Mutations in an antibody Fv against a BrnT family toxin

The target was a bacterial BrnT family toxin: MQLAWDPKKAAYNLRKHGVSFKEAATVFGDPFTVTFGDPDHSTEENRYLTIGRSENQSMLIVVHADRGEEVRIISARRATPRERRFYEEKEQT

The starting Fv, with its heavy chain (HC) and light chain (LC) each numbered sequentially, was: VH: EVQLLESGGGLVQPGGSLRLSCAASGFTFSSYAMSWVRQAPGKGLEWVSSISNSGSLTYYADSVKGRFTISRDNSKNTLYLQMNSLRAEDTAVYYCARLSFSGSSGSYPMDVWGQGTTVTVSS VL: QAVLTQPASLSASPGASASLTCTLRSGISVEYFSIYWYQQKPGSPPQYLLRYFSDSSKQQGSGVPSRFSGSKDASANAGILLISGLQSEDEADYYCMINILGRSVFGGGTKLTVL

In silico complex, binder last:
């Protein structure tokens, strides 16, 4: 598996959402990520949305395309409070 | 004392089935994700499967997808591994392991391991 | 292509240091992943040693002596387990691990011999 991205998209994402693709990449090390397929946008490559925690503890939504062993980051943003609660369905302790 | 105890291993013919259990005690089982990790004789560790604390998310190694099913019963503090269509290469000691949340950084070590149960697939 | 590569064996003298490497496959940067380390003695299950992501994000396992420490060598794309002041009880198999896209991936393990 290889992580990659377009530097121009990374720069745009940082301006628009305040999230670097380097931070977004750390979401893929969260063992509890939830991934959804995006069949409406997956005509020639499979696109996915992954929700998970970054190393900086930000809950992020990461849009990525998977092609063979490559995972390409397309965009990333912070989860809304509603999305965060969906993911966190807090552990009962 | 936090403990995990596997059971259900044994000798089985190729194509057969086994169900492994892992009994948990000494901690709130429903708050922790769990994994199965196996080790073939004289070989290294191989991750097999993981399951989220609620049981709603499951993950499998490519080598076992479609043949193995991980599950849990939080009311019984028990983790399971249903193994179907067993092959000689599935011969191993099978460990269950607890994934623990650690510190402020979102770390999930396998911090508690059972003693393992042996599965032998042989004609 | 293995995701994590470890040398099969390593020998070091009592009192010396051992540096165990865990190299990630090309295309998977060590920068973005926590490296977990486990020790396994013959006839026993593995035991968690430590995790290293960065100097500000790391964790020692319960009861693990401070002579065990983690680091990364970015130029080698590798995680490092350093064991200083080697003792005879450190003779064991050592495994690295990462979590990636819902999978846990182990290295092949290094047998450490203390001569």
């Amino acid at each position: 598996m290889q992580l990659a991205w377009d530097p121009k998209k990374a720069a745009y994402n940082l301006r628009k959402h305040g999230v670097s693709f380097k931070e977004a990449a750390t979401v893929f090390g969260d063992p509890f990520t939830v991934t959804f397929g995006d069949p409406d946008h997956s005509t020639e490559e499979n696109r996915y949305l992954t929700i998970g925690r970054s190393e900086n503890q930000s809950m992020l939504i990461v849009v990525h395309a998977d092609r063979g062993e490559e995972v390409r980051i397309i965009s990333a943003r912070r989860a809304t409070p509603r999305e965060r609660r969906f993911y966190e369905e807090k552990e009962q302790t | 004392e936090v403990q995990l105890l596997e059971s259900g291993g044994g000798l089985v013919q190729p194509g057969g089935s086994l169900r492994l259990s892992c009994a948990a005690s000494g901690f709130t089982f429903s708050s922790y994700a769990m994994s199965w990790v196996r080790q073939a004789p004289g070989k290294g560790l191989e991750w097999v499967s993981s399951i989220s604390n609620s049981g709603s998310l499951t993950y499998y190694a490519d080598s076992v997808k479609g043949r193995f099913t991980i599950s849990r019963d939080n009311s019984k503090n028990t983790l399971y591994l249903q193994m179907n269509s067993l092959r000689a290469e599935d011969t191993a000691v099978y460990y269950c392991a607890r994934l623990s949340f650690s510190g402020s950084s979102g770390s999930y070590p396998m911090d508690v391991w059972g003693q393992g149960t042996t599965v032998t697939v042989s004609s | 292509q293995a995701v994590l590569t470890q040398p099969a064996s390593l020998s070091a003298s009592p009192g010396a240091s051992a540096s165990l490497t865990c190299t990630l496959r090309s295309g998977i940067s060590v920068e973005y992943f926590s490296i977990y380390w486990y020790q396994q003695k013959p006839g026993s299950p593995p035991q968690y040693l430590l995790r290293y992501f960065s100097d500000s994000s790391k964790q020692q396992g319960s009861g693990v002596p401070s002579r065990f420490s983690g680091s990364k060598d970015a130029s080698a794309n590798a995680g490092i387990l350093l064991i200083s002041g080697l003792q005879s009880e450190d003779e064991a198999d050592y495994y690295c691990m990462i979590n990636i896209l819902g999978r846990s991936v182990f290295g092949g393990g290094t047998k450490l011999t203390v001569l």

All structures and outcomes here were computed rather than measured, and real binding may differ.

The first mutant changed L to R at position 101 of the LC, in CDR-L3, and predicted binding improved. The leucine had rested against target M1 and F28, with a hydrogen bond from its backbone to that of F28. Arginine kept all of this and added a salt bridge to target D66, so the gain probably came from a longer side chain reaching more of the target. This mutant became the parent.

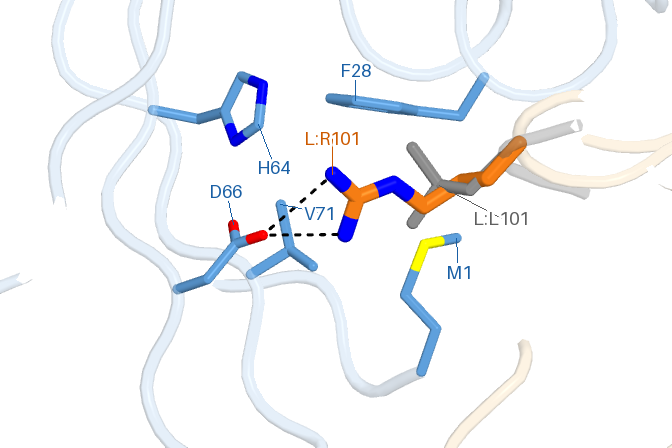
L to R at LC position 101, with the old side chain in gray, the new one in orange, and target M1, F28, H64, D66 and V71 in blue. Throughout, dashed lines are the polar contacts of just the one model drawn; a bond that most other predictions lack is treated as absent in the text.

Next came Y to L at position 108 of the HC, in CDR-H3, which fell behind the parent in the prediction. Both side chains touched target P31 and F32, but with leucine the Fv shifted on the target. An aromatic ring offers proline and phenylalanine a broad, flat face, which the smaller, branched leucine may have been unable to replace. The tyrosine stayed.

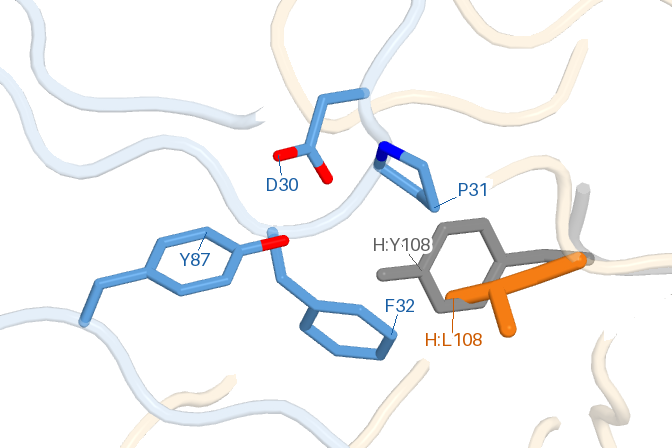
Y to L at HC position 108, beside target D30, P31, F32 and Y87.

A double mutant combined Y to Q at position 59 of the HC, in CDR-H2, with F to V at position 53 of the LC, in CDR-L2. It was predicted to weaken binding. HC Y59 had lain against target F32 and hydrogen bonded to the backbone of F32 and T33, whereas glutamine only grazed that stretch. LC F53 had covered target T26 and E55, and valine reached only E55. Elsewhere, CDR-H2 gained hydrogen bonds to target E88, but the losses included the salt bridge from LC R51 to target E55. Removing either ring could have been the cause, and neither mutation was kept.

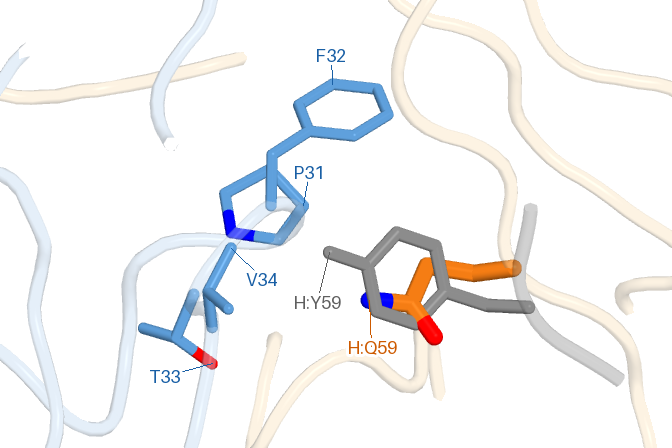
Y to Q at HC position 59, with target P31, F32, T33 and V34.

In CDR-L1, I to F at position 28 of the LC reduced predicted binding. Either residue contacted target M1, so the larger ring found no new partner. Meanwhile LC F33 lost touch with target G29, and HC N53 picked up target Q92. The extra bulk may have disturbed CDR-L1, though the contacts gave no firm explanation. Isoleucine was retained.

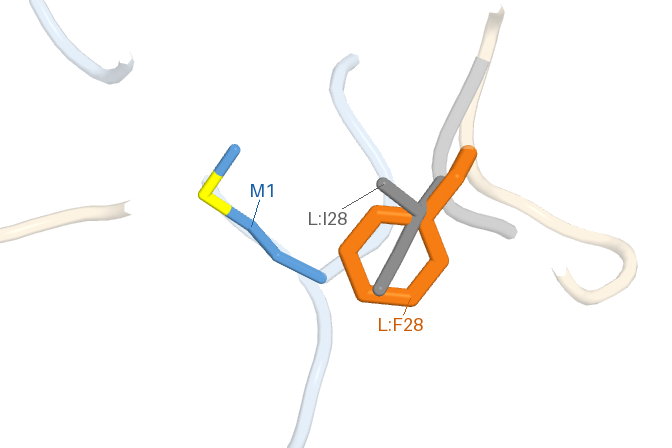
I to F at LC position 28, next to target M1.

Changing S to Q at position 104 of the HC, in CDR-H3, left predicted binding essentially unchanged. Serine had only brushed target Q57, and glutamine made no lasting contact. There was apparently little to lose here, and the parent stood.

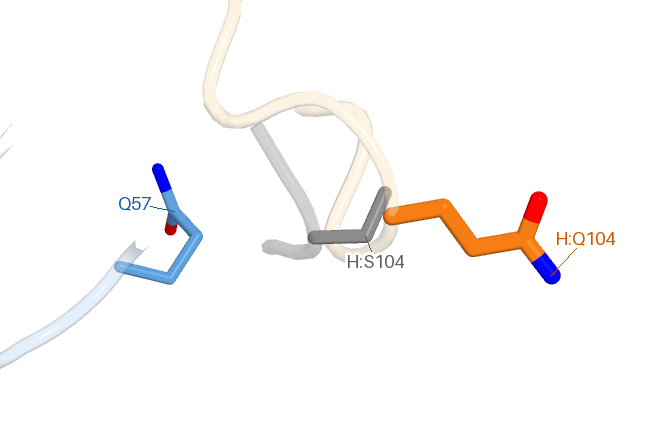
S to Q at HC position 104, near target Q57.

Two CDR-L1 mutations then came together, G to V at position 27 and F to R at position 33 of the LC. This mutant came out behind in the prediction. The glycine had sat lightly alongside target M1, Q2 and L3, and the phenylalanine had leaned on target G29. Neither replacement held a steady contact, and the Fv took up a different pose. Valine might have crowded a close approach between backbones, or arginine might have been a poor substitute for a flat, nonpolar ring. The effects could not be separated, and both mutations were dropped.

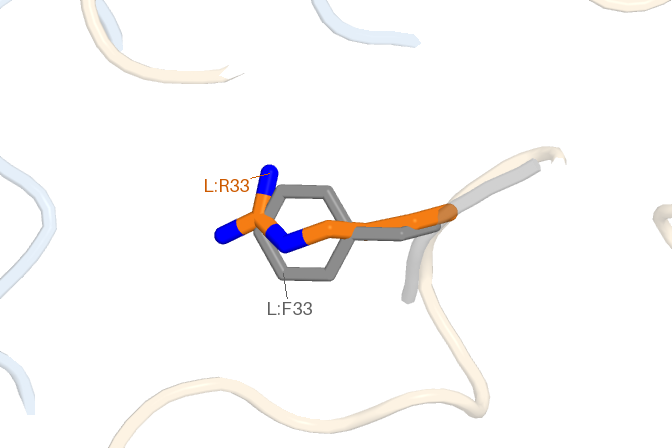
F to R at LC position 33, with the parent laid onto the new pose and no target residue near enough to draw.

Back in CDR-H3, S to Q at position 105 of the HC came out about level with the parent in the prediction. Both residues merely skimmed target E55 and Q57, so the longer polar side chain added no firm interaction. Serine remained.

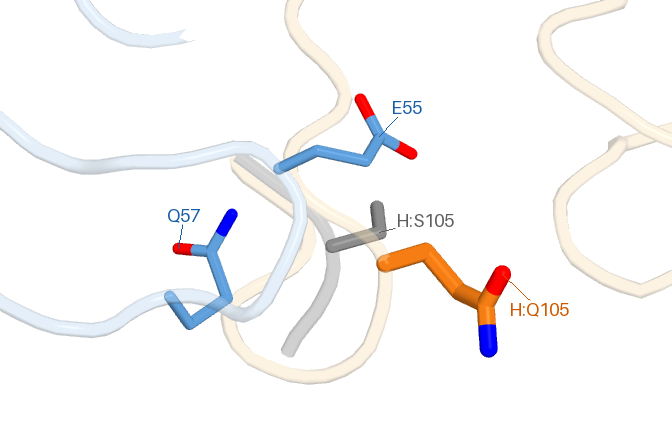
S to Q at HC position 105, with target E55 and Q57.

With S to D at position 57 of the LC, in CDR-L2, predicted binding was reduced. The serine had formed a hydrogen bond with target E55. Aspartate lost that bond and, in a different pose, made only glancing contact with target Y48. A likely reason is that a hydroxyl can donate a hydrogen bond to glutamate, while another carboxylate repels it. The parent kept its serine.

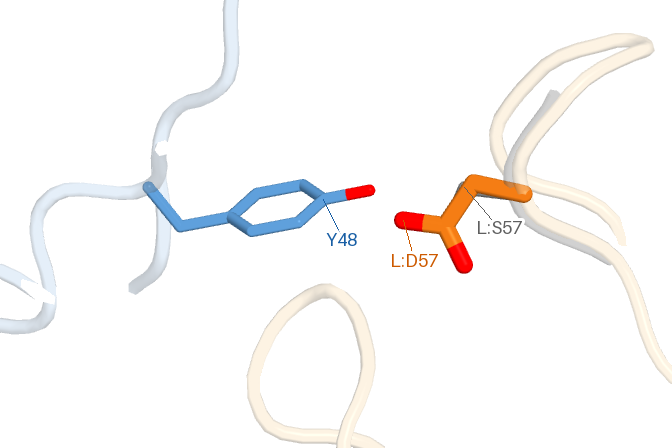
S to D at LC position 57, with the parent laid onto the new pose and target Y48 shown.

The mutation S to G at position 104 of the HC made no appreciable difference to predicted binding. Glycine stayed at the fringe of target Q57, as serine had. Since neither lengthening nor removing the side chain mattered, it seemed to contribute little, and the parent was left as it was.

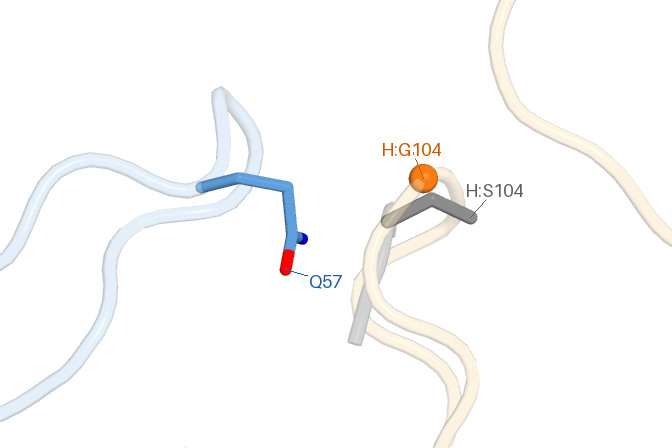
S to G at HC position 104, near target Q57.

Then R to F at position 101 of the LC came out ahead in the prediction. Phenylalanine gave up the salt bridge to target D66, but preserved the contacts with target M1 and F28, including the backbone hydrogen bond, and also reached target L3 and V71. Nearby, LC G27 gained a backbone hydrogen bond with target L3. Arginine and phenylalanine had each engaged more of the target than leucine, but filling out this hydrophobic patch appeared to be worth more than pairing charges at its edge. This mutant became the parent.

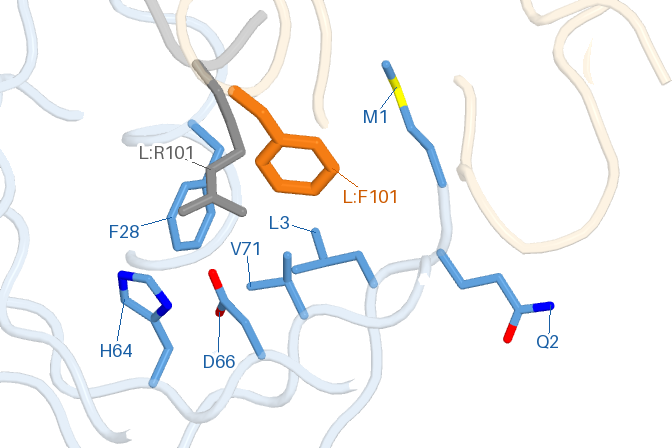
R to F at LC position 101, among target M1, Q2, L3, F28, H64, D66 and V71.

The following mutant paired L to R at position 57 of the HC, in CDR-H2, with N to Y at position 99 of the LC, in CDR-L3. Together they were predicted to strengthen binding. The leucine had touched target V34 and K90. Arginine held on to V34, exchanged K90 for a salt bridge with target E91, and hydrogen bonded to the backbone of target F32. HC S52 also gained a hydrogen bond to target E91. On the LC, asparagine had met only target P31, while tyrosine spanned G29 and P31. Both changes made chemical sense, since arginine offers a nonpolar stem with a charged tip and tyrosine a wider surface, but neither was tested alone. Both were carried into the new parent.

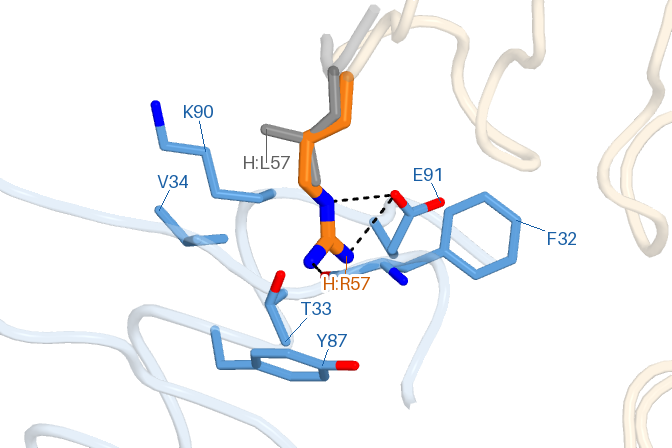
L to R at HC position 57, with target F32, T33, V34, Y87, K90 and E91.

Also in CDR-H2, S to W at position 56 of the HC left predicted binding about where it had been. Serine had touched target K90 and hydrogen bonded to its backbone, and tryptophan kept the contact without the bond. HC R57 gained contact with target F32 and HC G106 a backbone hydrogen bond to target Q57, while LC F101 lost target L3. These changes may have cancelled out, and the mutation was not adopted.

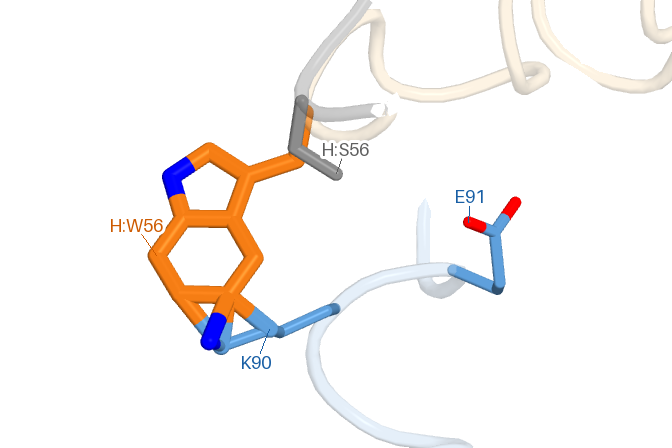
S to W at HC position 56, beside target K90 and E91.

For Y to W at position 99 of the LC, the prediction was roughly a tie with the parent. Tryptophan covered target G29 and P31 just as tyrosine had, which suggested that either ring could serve. HC S52 and N53 lost hydrogen bonds to target E91, and HC F101 lost contact with target R53, with no evident net cost. Tyrosine stayed.

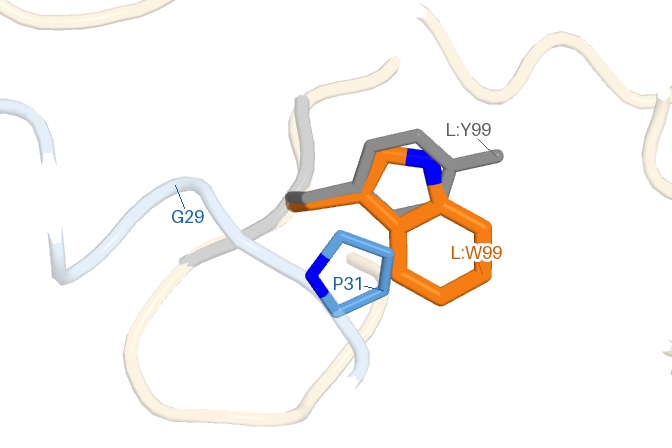
Y to W at LC position 99, against target G29 and P31.

In CDR-L1, Y to F at position 32 of the LC was predicted to be about neutral for binding. The ring still nestled against target W5, K22 and A25, and now touched T26 too. The hydroxyl therefore seemed dispensable, but its removal brought no advantage and was not carried forward.

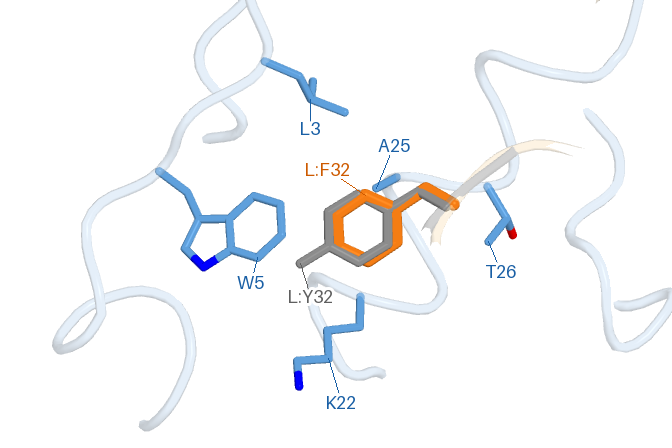
Y to F at LC position 32, with target L3, W5, K22, A25 and T26.

After F to L at position 29 of the HC, in CDR-H1, predicted binding was effectively unchanged. Neither side chain had a lasting contact with the target, which probably explained the indifference. The parent was retained.

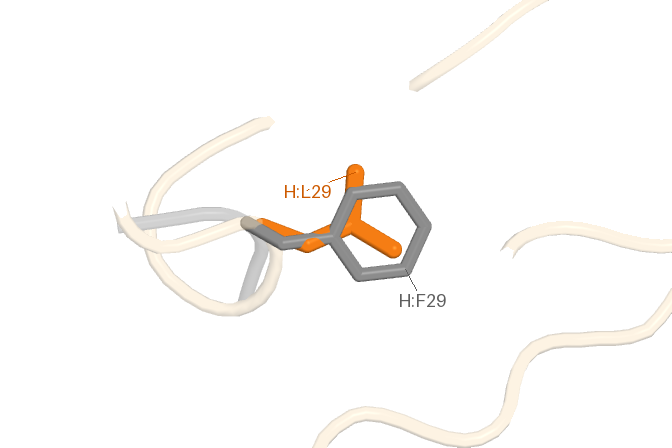
F to L at HC position 29, with no target residue close enough to draw.

The best design overall thus carried L to F at position 101 of the LC, reached by way of arginine, along with L to R at position 57 of the HC and N to Y at position 99 of the LC. It came out far ahead of the starting Fv in the prediction, with a confidently modelled interface.

Its sequence was: VH: EVQLLESGGGLVQPGGSLRLSCAASGFTFSSYAMSWVRQAPGKGLEWVSSISNSGSRTYYADSVKGRFTISRDNSKNTLYLQMNSLRAEDTAVYYCARLSFSGSSGSYPMDVWGQGTTVTVSS VL: QAVLTQPASLSASPGASASLTCTLRSGISVEYFSIYWYQQKPGSPPQYLLRYFSDSSKQQGSGVPSRFSGSKDASANAGILLISGLQSEDEADYYCMIYIFGRSVFGGGTKLTVL

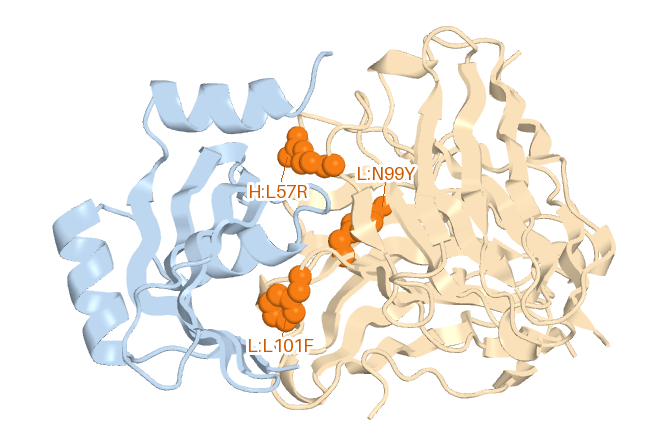
The final complex, with the target in pale blue, the Fv in pale orange, and the side chains that differ from the start as orange spheres.

So what did this target want from a binder? Most clearly, the predictions favored phenylalanine at LC 101, set against the hydrophobic patch of target M1, L3, F28 and V71. Along target G29 to V34, they preferred tyrosine to leucine at HC 108. They also favored, as a pair, an aromatic residue at LC 99 and an arginine at HC 57 reaching target E91. Beside target W5, K22 and A25, either tyrosine or phenylalanine served at LC 32, and facing target E55, a small hydrogen bond donor suited LC 57.

The predictions argued against a negative charge at LC 57 and a bulky ring at LC 28. They also disfavored giving up the rings of HC Y59 and LC F53 together, or replacing LC G27 and F33 together with valine and arginine. The changes tried at HC 29, 56, 104 and 105 made little difference. Overall, they favored keeping the aromatic contacts and extending side chains toward neighboring target residues of matching chemistry.